# Fitting a minibinder to the ribonuclease P protein

How does a small protein grip a surface where exposed hydrophobic side chains lie among lysines and arginines? That was the problem posed by the protein component of bacterial ribonuclease P, the enzyme that trims the 5′ ends of precursor tRNAs.

The target sequence: MNAVSSQTFPKYLRLQNTLDFKRIFAHGYRENLEFIKIISLENSFEFPRLGIVAGKKNLPKAVLRTKFKRVLREIFRKNKHNLSSKDYIAISTKKIKDIGSSYSGKDFERFIEGIH

The starting binder, 63 residues long: QEPKTDEEILKELADIFKKNGSPKELKRFEKIVKESATPEEAVLRAAILFEKYFGLDSDLFDQ

Co-folded model of the target and the binder:
Amino acid sequence: MNAVSSQTFPKYLRLQNTLDFKRIFAHGYRENLEFIKIISLENSFEFPRLGIVAGKKNLPKAVLRTKFKRVLREIFRKNKHNLSSKDYIAISTKKIKDIGSSYSGKDFERFIEGIH
Amino acid sequence: QEPKTDEEILKELADIFKKNGSPKELKRFEKIVKESATPEEAVLRAAILFEKYFGLDSDLFDQ
Repeated sequence: MNAVSSQTFPKYLRLQNTLDFKRIFAHGYRENLEFIKIISLENSFEFPRLGIVAGKKNLPKAVLRTKFKRVLREIFRKNKHNLSSKDYIAISTKKIKDIGSSYSGKDFERFIEGIH
Repeated sequence: QEPKTDEEILKELADIFKKNGSPKELKRFEKIVKESATPEEAVLRAAILFEKYFGLDSDLFDQ
């Protein structure tokens, strides 16, 4: 079994991703909202980036995780001109019970409105 | 504002995995911390695992 390529990421992507990750966690500004924690940091690009942590413990069903990510991405996309030059990591922090109680994104939307 | 040390980053990551990760994901993270020679090595290896499970992306630009 030759699984070397399936067990490793491309070196340039891995190094870049781990350095970005470490930079954001080392230097980022933390804010705890109702359903998410946000870590944010200025970047050197002319565009914003979003990372989403949708862990199975808080979002046990795949449909809930997909909805959580879609809601965050839609809010992010709609506000891109207000988010320029920052990296954001949004981390789920509160359990969402069922599909009928799915994530609304109002806390993230309010957060974005507060940074202008 | 002073940057977080690698040990402080690991502590925050442990909390994130405890609150968000399945038992399997948390066990994987704990193994990385135990097997790594330094906190810096653990942070870098944990970053790979974190990206694998959670990802960092942008919907606004070409990826």

All structures and binding effects here were computed, so experiments might tell a different story. A script chose the mutations, applying them to the best design so far, called the current lead. Mutated residues always belong to the binder.

## The tail and the first helix

The first design put phenylalanine in place of Leu60, a tail residue resting on the target's Phe76. Judged against the starting binder, it left predicted binding about the same. The ring met the target's Leu50 instead, apparently an even trade of hydrophobic partners, and leucine stayed.

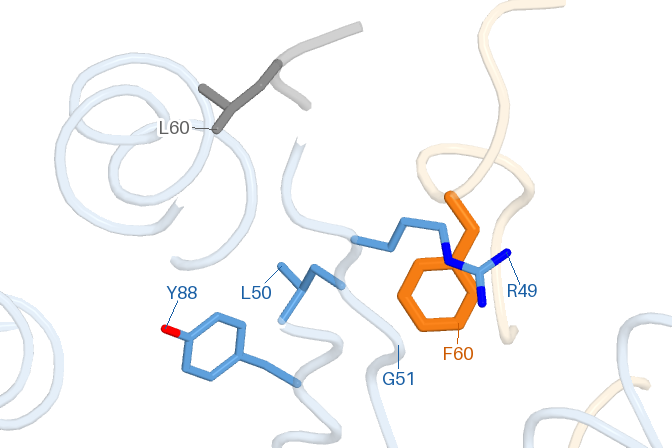
Phenylalanine (orange) in place of Leu60 (gray), with target residues Arg49, Leu50, Gly51 and Tyr88 in blue. Here and below, any dashes link polar atoms that lie close in one sampled model; the description keeps to bonds found in a majority of the models.

Next came tyrosine in place of Ile9, which lay in the first helix against the target's Phe25 and Ala26. This seemed to hurt predicted binding badly. No reliable bound arrangement emerged, perhaps because the ring was too bulky for the space.

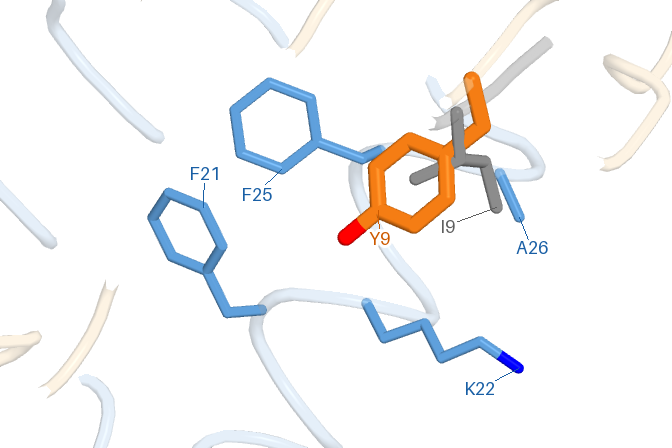
Tyrosine in place of Ile9, with the target's Phe21, Lys22, Phe25 and Ala26.

Another design had leucine in place of Ile9, facing the same target pair. This variant was predicted to bind far worse. Leucine still reached Phe25 and Ala26, but the binder's Ala47 and Leu60 lost the target's Thr18 and Phe76, respectively. Since leucine and isoleucine differ only in branching, shape probably mattered here beyond hydrophobicity.

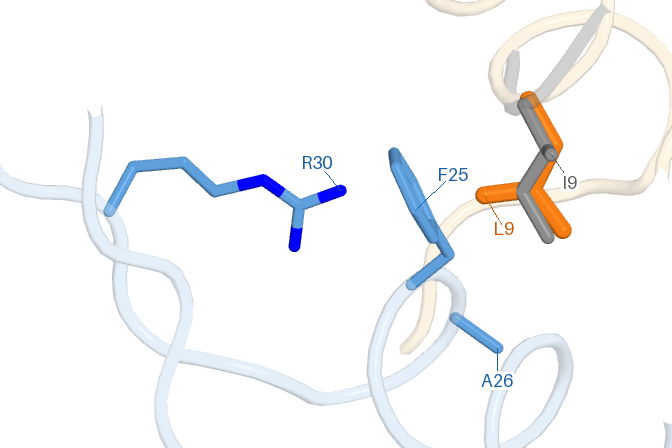
Leucine in place of Ile9, with the target's Phe25, Ala26 and Arg30.

## The third helix and the loop beyond it

In the third helix, isoleucine went in place of Ala47, whose methyl group touched the target's Thr18 and Phe21. Given this mutation, the model expected improved binding. Isoleucine kept those partners and added the target's Lys22, probably filling space that alanine had left open. This design became the current lead.

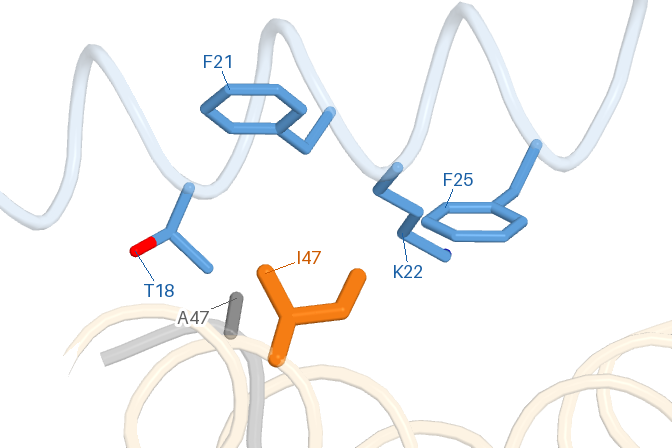
Isoleucine in place of Ala47, with the target's Thr18, Phe21, Lys22 and Phe25.

Glycine was then tried in place of Leu56, a loop residue that in the current lead leaned on the target's Phe21 and Val53. Compared with that lead, it improved predicted binding and was carried forward. The binder shifted, and the glycine backbone hydrogen-bonded to the target's Arg73. The binder's Phe54 paired backbones with the target's Ala54, while its Asp57 formed a salt bridge with the target's Arg14. Glycine's flexibility may have let the loop settle more comfortably.

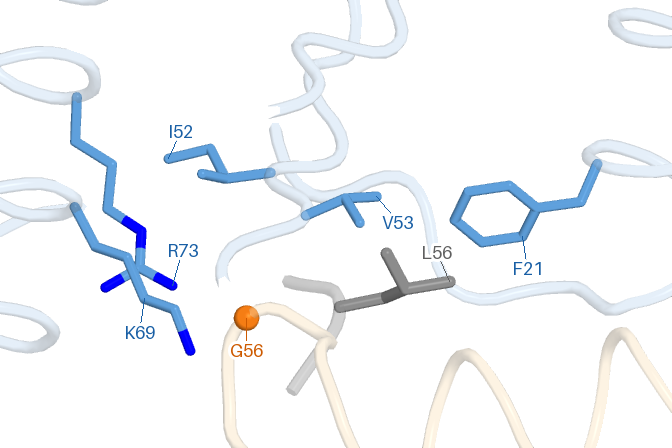
Glycine in place of Leu56, with the target's Phe21, Val53, Lys69 and Arg73.

## In and around the first helix

Glutamate was put in place of Asn20, which hydrogen-bonded to the target backbone at Gly55, Lys56, Lys57 and Ser92. The change appeared very harmful to computed binding. Glutamate kept the main-chain pairing and bonded to the target's Asn58 and Ser92, but lost the backbone of Gly55 and Ser92. An amide can both donate and accept hydrogen bonds, whereas a carboxylate only accepts, which may explain the cost.

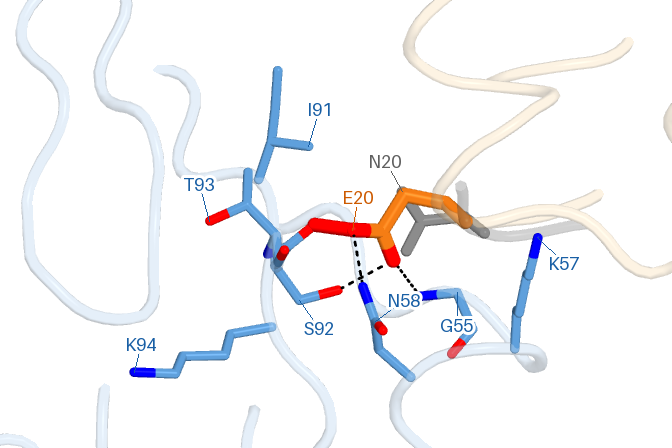
Glutamate in place of Asn20, with the target's Gly55, Lys57, Asn58 and Ser92.

One design combined tryptophan in place of Lys4, aspartate in place of Ile9, phenylalanine in place of Leu13 and glutamate in place of Asp57. Lys4 had touched the target's Ala26 and Arg30, Ile9 its Phe25 and Ala26, Leu13 its Phe25, and Asp57 its Arg14 and Gln16. The variant was expected to bind much more poorly, and the model could not place it with confidence. A charge pressed against Phe25 was a plausible cause, though no mutation was isolated.

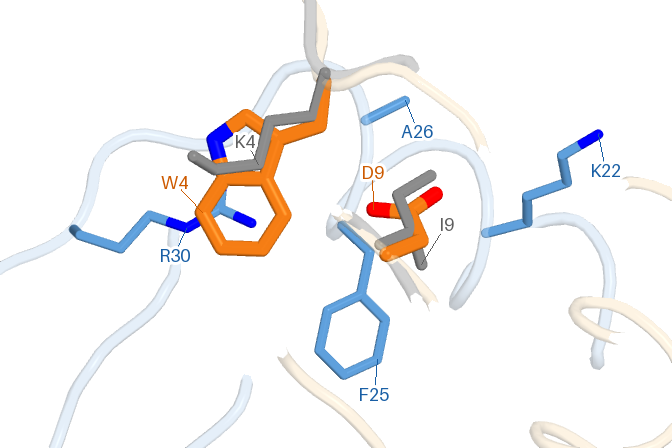
Tryptophan in place of Lys4 and aspartate in place of Ile9, overlaid on the earlier pose with the target's Lys22, Phe25, Ala26 and Arg30.

Ahead of the helix, asparagine went in place of Pro3, which sat against the target's His27. With this mutation, the model expected diminished binding. Asparagine only grazed the target's Ala26 and His27, and the binder's distant Asp59 lost its salt bridges. Proline's rigid ring may have steadied the binder in a way that new hydrogen bonds from neighbouring Glu2 could not.

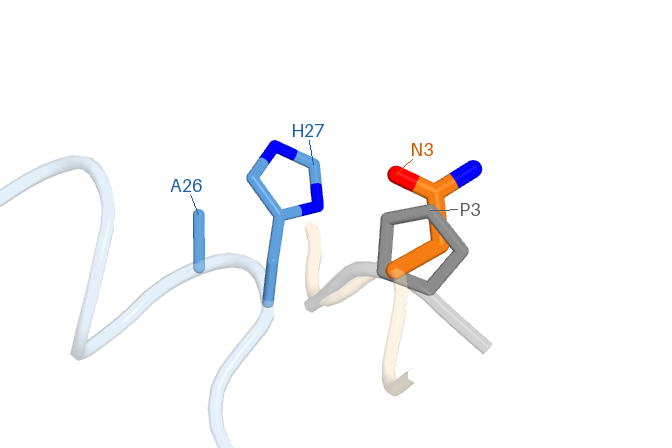
Asparagine in place of Pro3, with the target's Ala26 and His27.

Valine was tested in place of Lys18, whose backbone hydrogen-bonded to the target's Lys57. Relative to the current lead, it weakened predicted binding. That bond survived, so local contacts did not explain the result. Elsewhere, the binder's Glu25 lost a salt bridge to the target's Lys56, and its Phe54 parted from the target's Ala54.

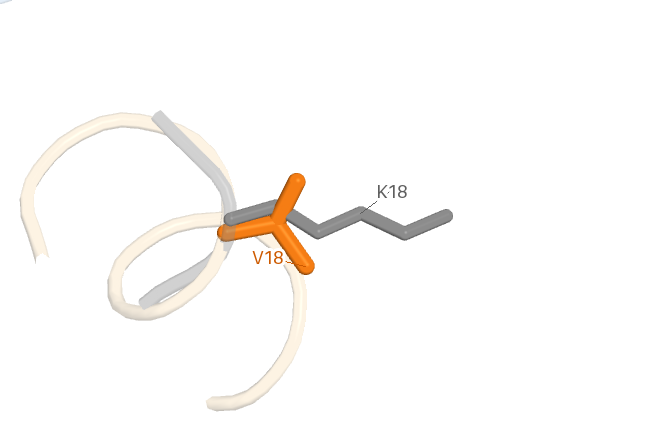
Valine in place of Lys18, with no target residue near enough to be drawn.

Serine in place of Asn20 revisited the contacts with the target backbone around Gly55 and Ser92. It seemed to hurt modelled binding. Serine kept the bonds to the target's Lys56, Lys57 and Ser92 but lost Gly55, suggesting that it was too short to bridge the site as asparagine had.

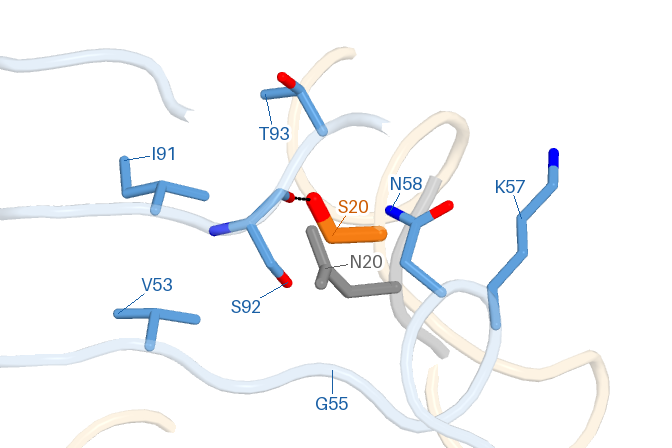
Serine in place of Asn20, with the target's Gly55, Lys57, Asn58 and Ser92.

Phenylalanine then went in place of Ile9, opposite the target's Phe25 and Ala26. According to the prediction, this variant bound far worse, and it yielded no trustworthy complex. Together with tyrosine and leucine, it pointed to a space closely fitted to isoleucine.

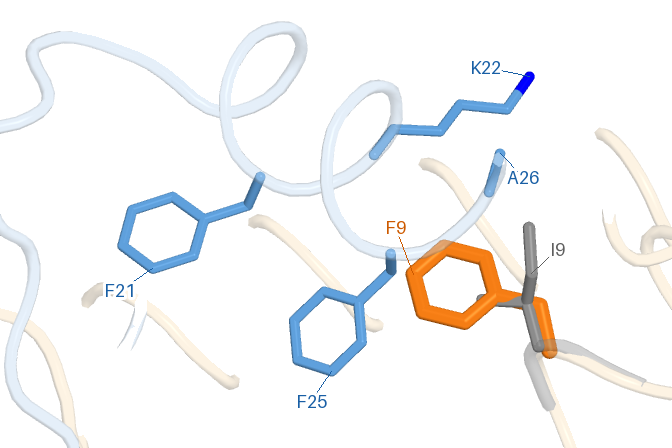
Phenylalanine in place of Ile9, with the target's Phe21, Lys22, Phe25 and Ala26.

## Around the target's Phe21

The next design carried histidine in place of Ile47, tyrosine in place of both Phe50 and Gly55, and phenylalanine in place of Asp59. Ile47 and Phe50 had covered the patch around the target's Phe21, Gly55 had hydrogen-bonded to its Lys69, and Asp59 had paired with its Arg65 and Lys69. Given these mutations, the model expected greatly diminished binding. The binder shifted, with histidine and the tyrosines on the target's Phe21 and Phe59 near its Ile24 and Arg49. Crowding or lost charge pairing could have been responsible, but the effects could not be separated.

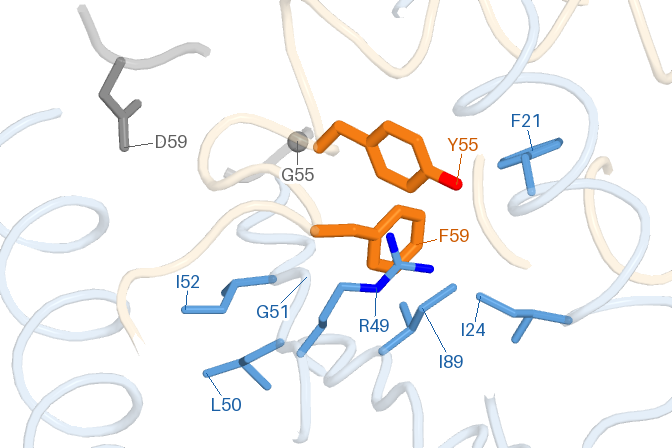
Phenylalanine in place of Asp59 and tyrosine in place of Gly55, with the target's Phe21, Ile24, Arg49 and Ile89.

Valine was tried alone in place of the binder's Gly55, whose backbone bonded to the target's Lys69. Judged against the current lead, it strengthened predicted binding and was kept. Valine gave up that bond and settled on the target's Phe21, where a compact hydrophobic group probably helped shield the ring from water.

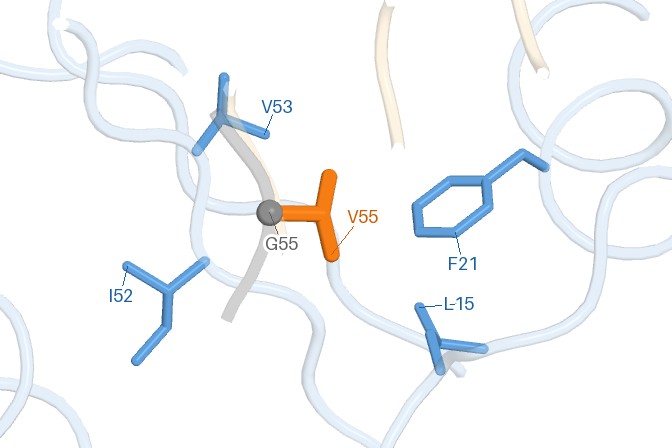
Valine in place of Gly55, with the target's Leu15, Phe21, Ile52 and Val53.

Then came glutamine in place of Lys19, methionine in place of Phe50, isoleucine in place of Glu51 and valine in place of Leu60. Lys19 had bonded through its backbone to the target's Asn58, Phe50 had touched the target's Phe21, Phe25 and Val53, and Glu51 its Thr18 and Phe21. Leu60 by now had no stable partner. The set seemed to help predicted binding, and the design became the current lead.

Gln19 kept its bond and added the target's Thr93, Met50 retained the old partners, and Val60 remained free. Ile51 lost glutamate's hydrogen bond to the target's Thr18 but still covered Thr18 and Phe21. Removing a charge from this hydrophobic patch may have helped, although no single mutation could be credited.

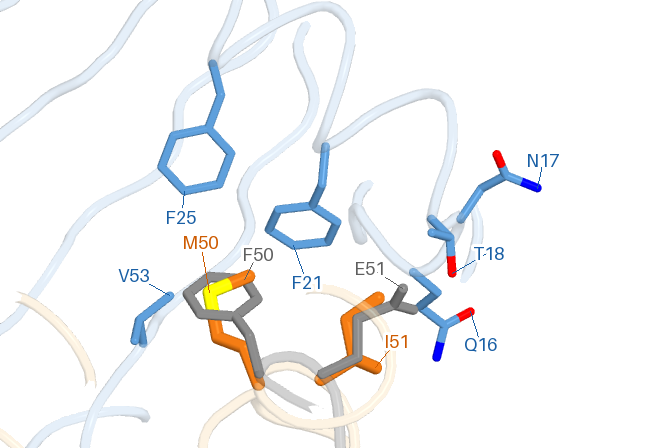
Isoleucine in place of Glu51 and methionine in place of Phe50, with the target's Thr18, Phe21, Phe25 and Val53.

Isoleucine followed in place of Val55, which rested on the target's Phe21. The variant was predicted to bind about equally well, so valine stayed. Isoleucine also reached the target's Val53 and made a backbone hydrogen bond to its Lys69, but valine had perhaps already supplied the useful coverage.

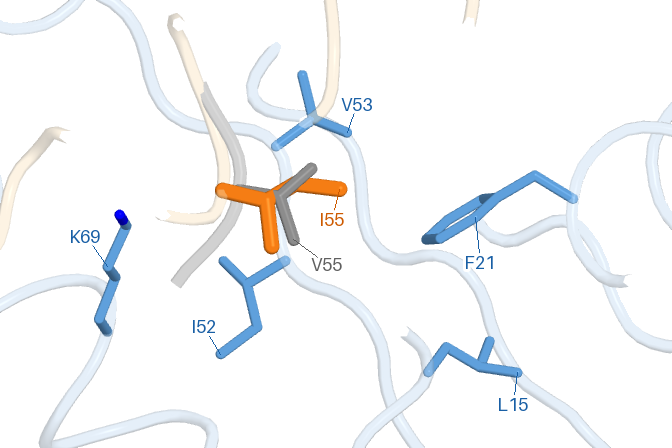
Isoleucine in place of Val55, with the target's Phe21, Val53 and Lys69.

## Along the target's Lys22 and Arg30

Leucine went in place of Val43, which lay against the target's Lys22. Here the model expected essentially unaltered binding, and the lead stood. Leucine held the same contact, while the binder's Asp6 lost its salt bridge to Lys22 and its Asp59 gained one to the target's Arg65. These changes may have cancelled out.

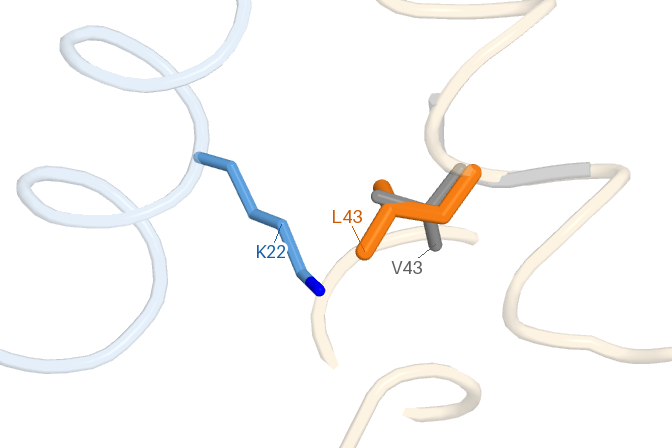
Leucine in place of Val43, with the target's Lys22.

Another combination put phenylalanine in place of Lys4, valine in place of Lys18, leucine in place of Glu30 and glutamate in place of Ile48. Lys4 had paired backbones with the target's Ala26 beside the like charge of its Arg30. Lys18 had bonded to the target's Lys57, Ile48 had touched its Thr18, and Glu30 had no lasting contact. Against the current lead, the set made no appreciable difference to predicted binding and was not kept.

The backbone bonds persisted, Phe4 lay on the target's Ala26 and Arg30, Glu48 still met its Thr18, and Leu30 stayed clear. Because valine at position 18 had been unfavorable in an earlier lead, gains and losses may have offset each other.

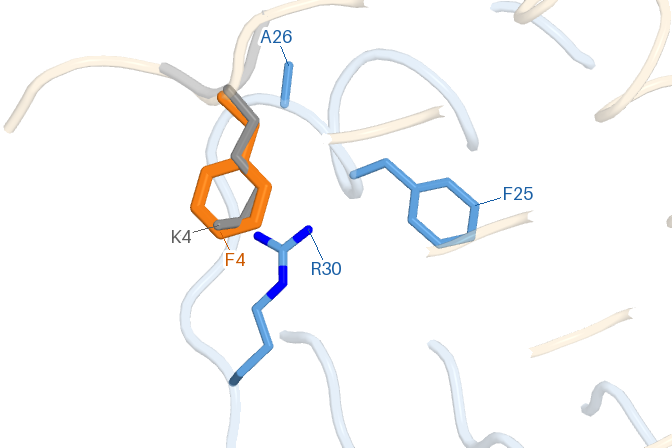
Phenylalanine in place of Lys4, with the target's Phe25, Ala26 and Arg30.

## What this surface wants

The best design overall carried Gln19, Ile47, Met50, Ile51, Val55, Gly56 and Val60. It was predicted to bind far better than the start, with a confidently modelled interface.

Its sequence: QEPKTDEEILKELADIFKQNGSPKELKRFEKIVKESATPEEAVLRAIILMIKYFVGDSDVFDQ

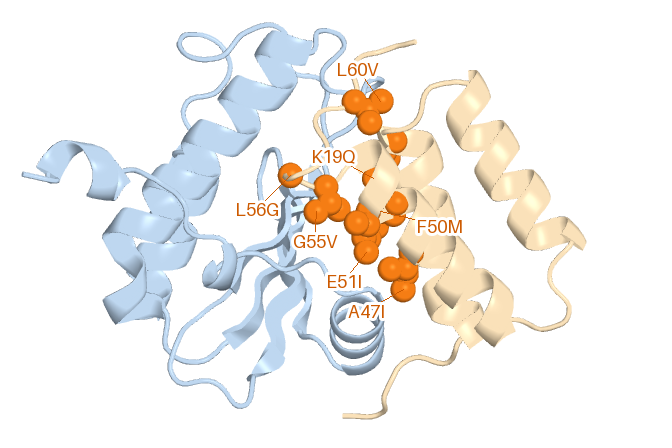
The whole final complex, with the target in pale blue, the binder in pale orange and side chains that differ from the start as orange spheres.

The predictions favored aliphatic side chains over the target's Thr18, Phe21, Phe25 and Val53. The binder's Ile47 and Val55 each helped individually, while Met50 and Ile51 were supported only as part of a group. Glycine was preferred to leucine at binder position 56, probably for its flexibility.

In the first helix, they favored isoleucine at position 9 against the target's Phe25 and Ala26, and asparagine at position 20 to bridge the target backbone, with Pro3 ahead of the helix and Lys18 within it best retained. Around the rim, the binder's acidic Asp6, Glu12, Glu40 and Asp57 paired with target lysines and arginines, though none was tested alone.

The predictions argued against aromatic rings or different branching at position 9, against a carboxylate or a shorter side chain at position 20 and, more tentatively, against crowding several new rings around the target's Phe21.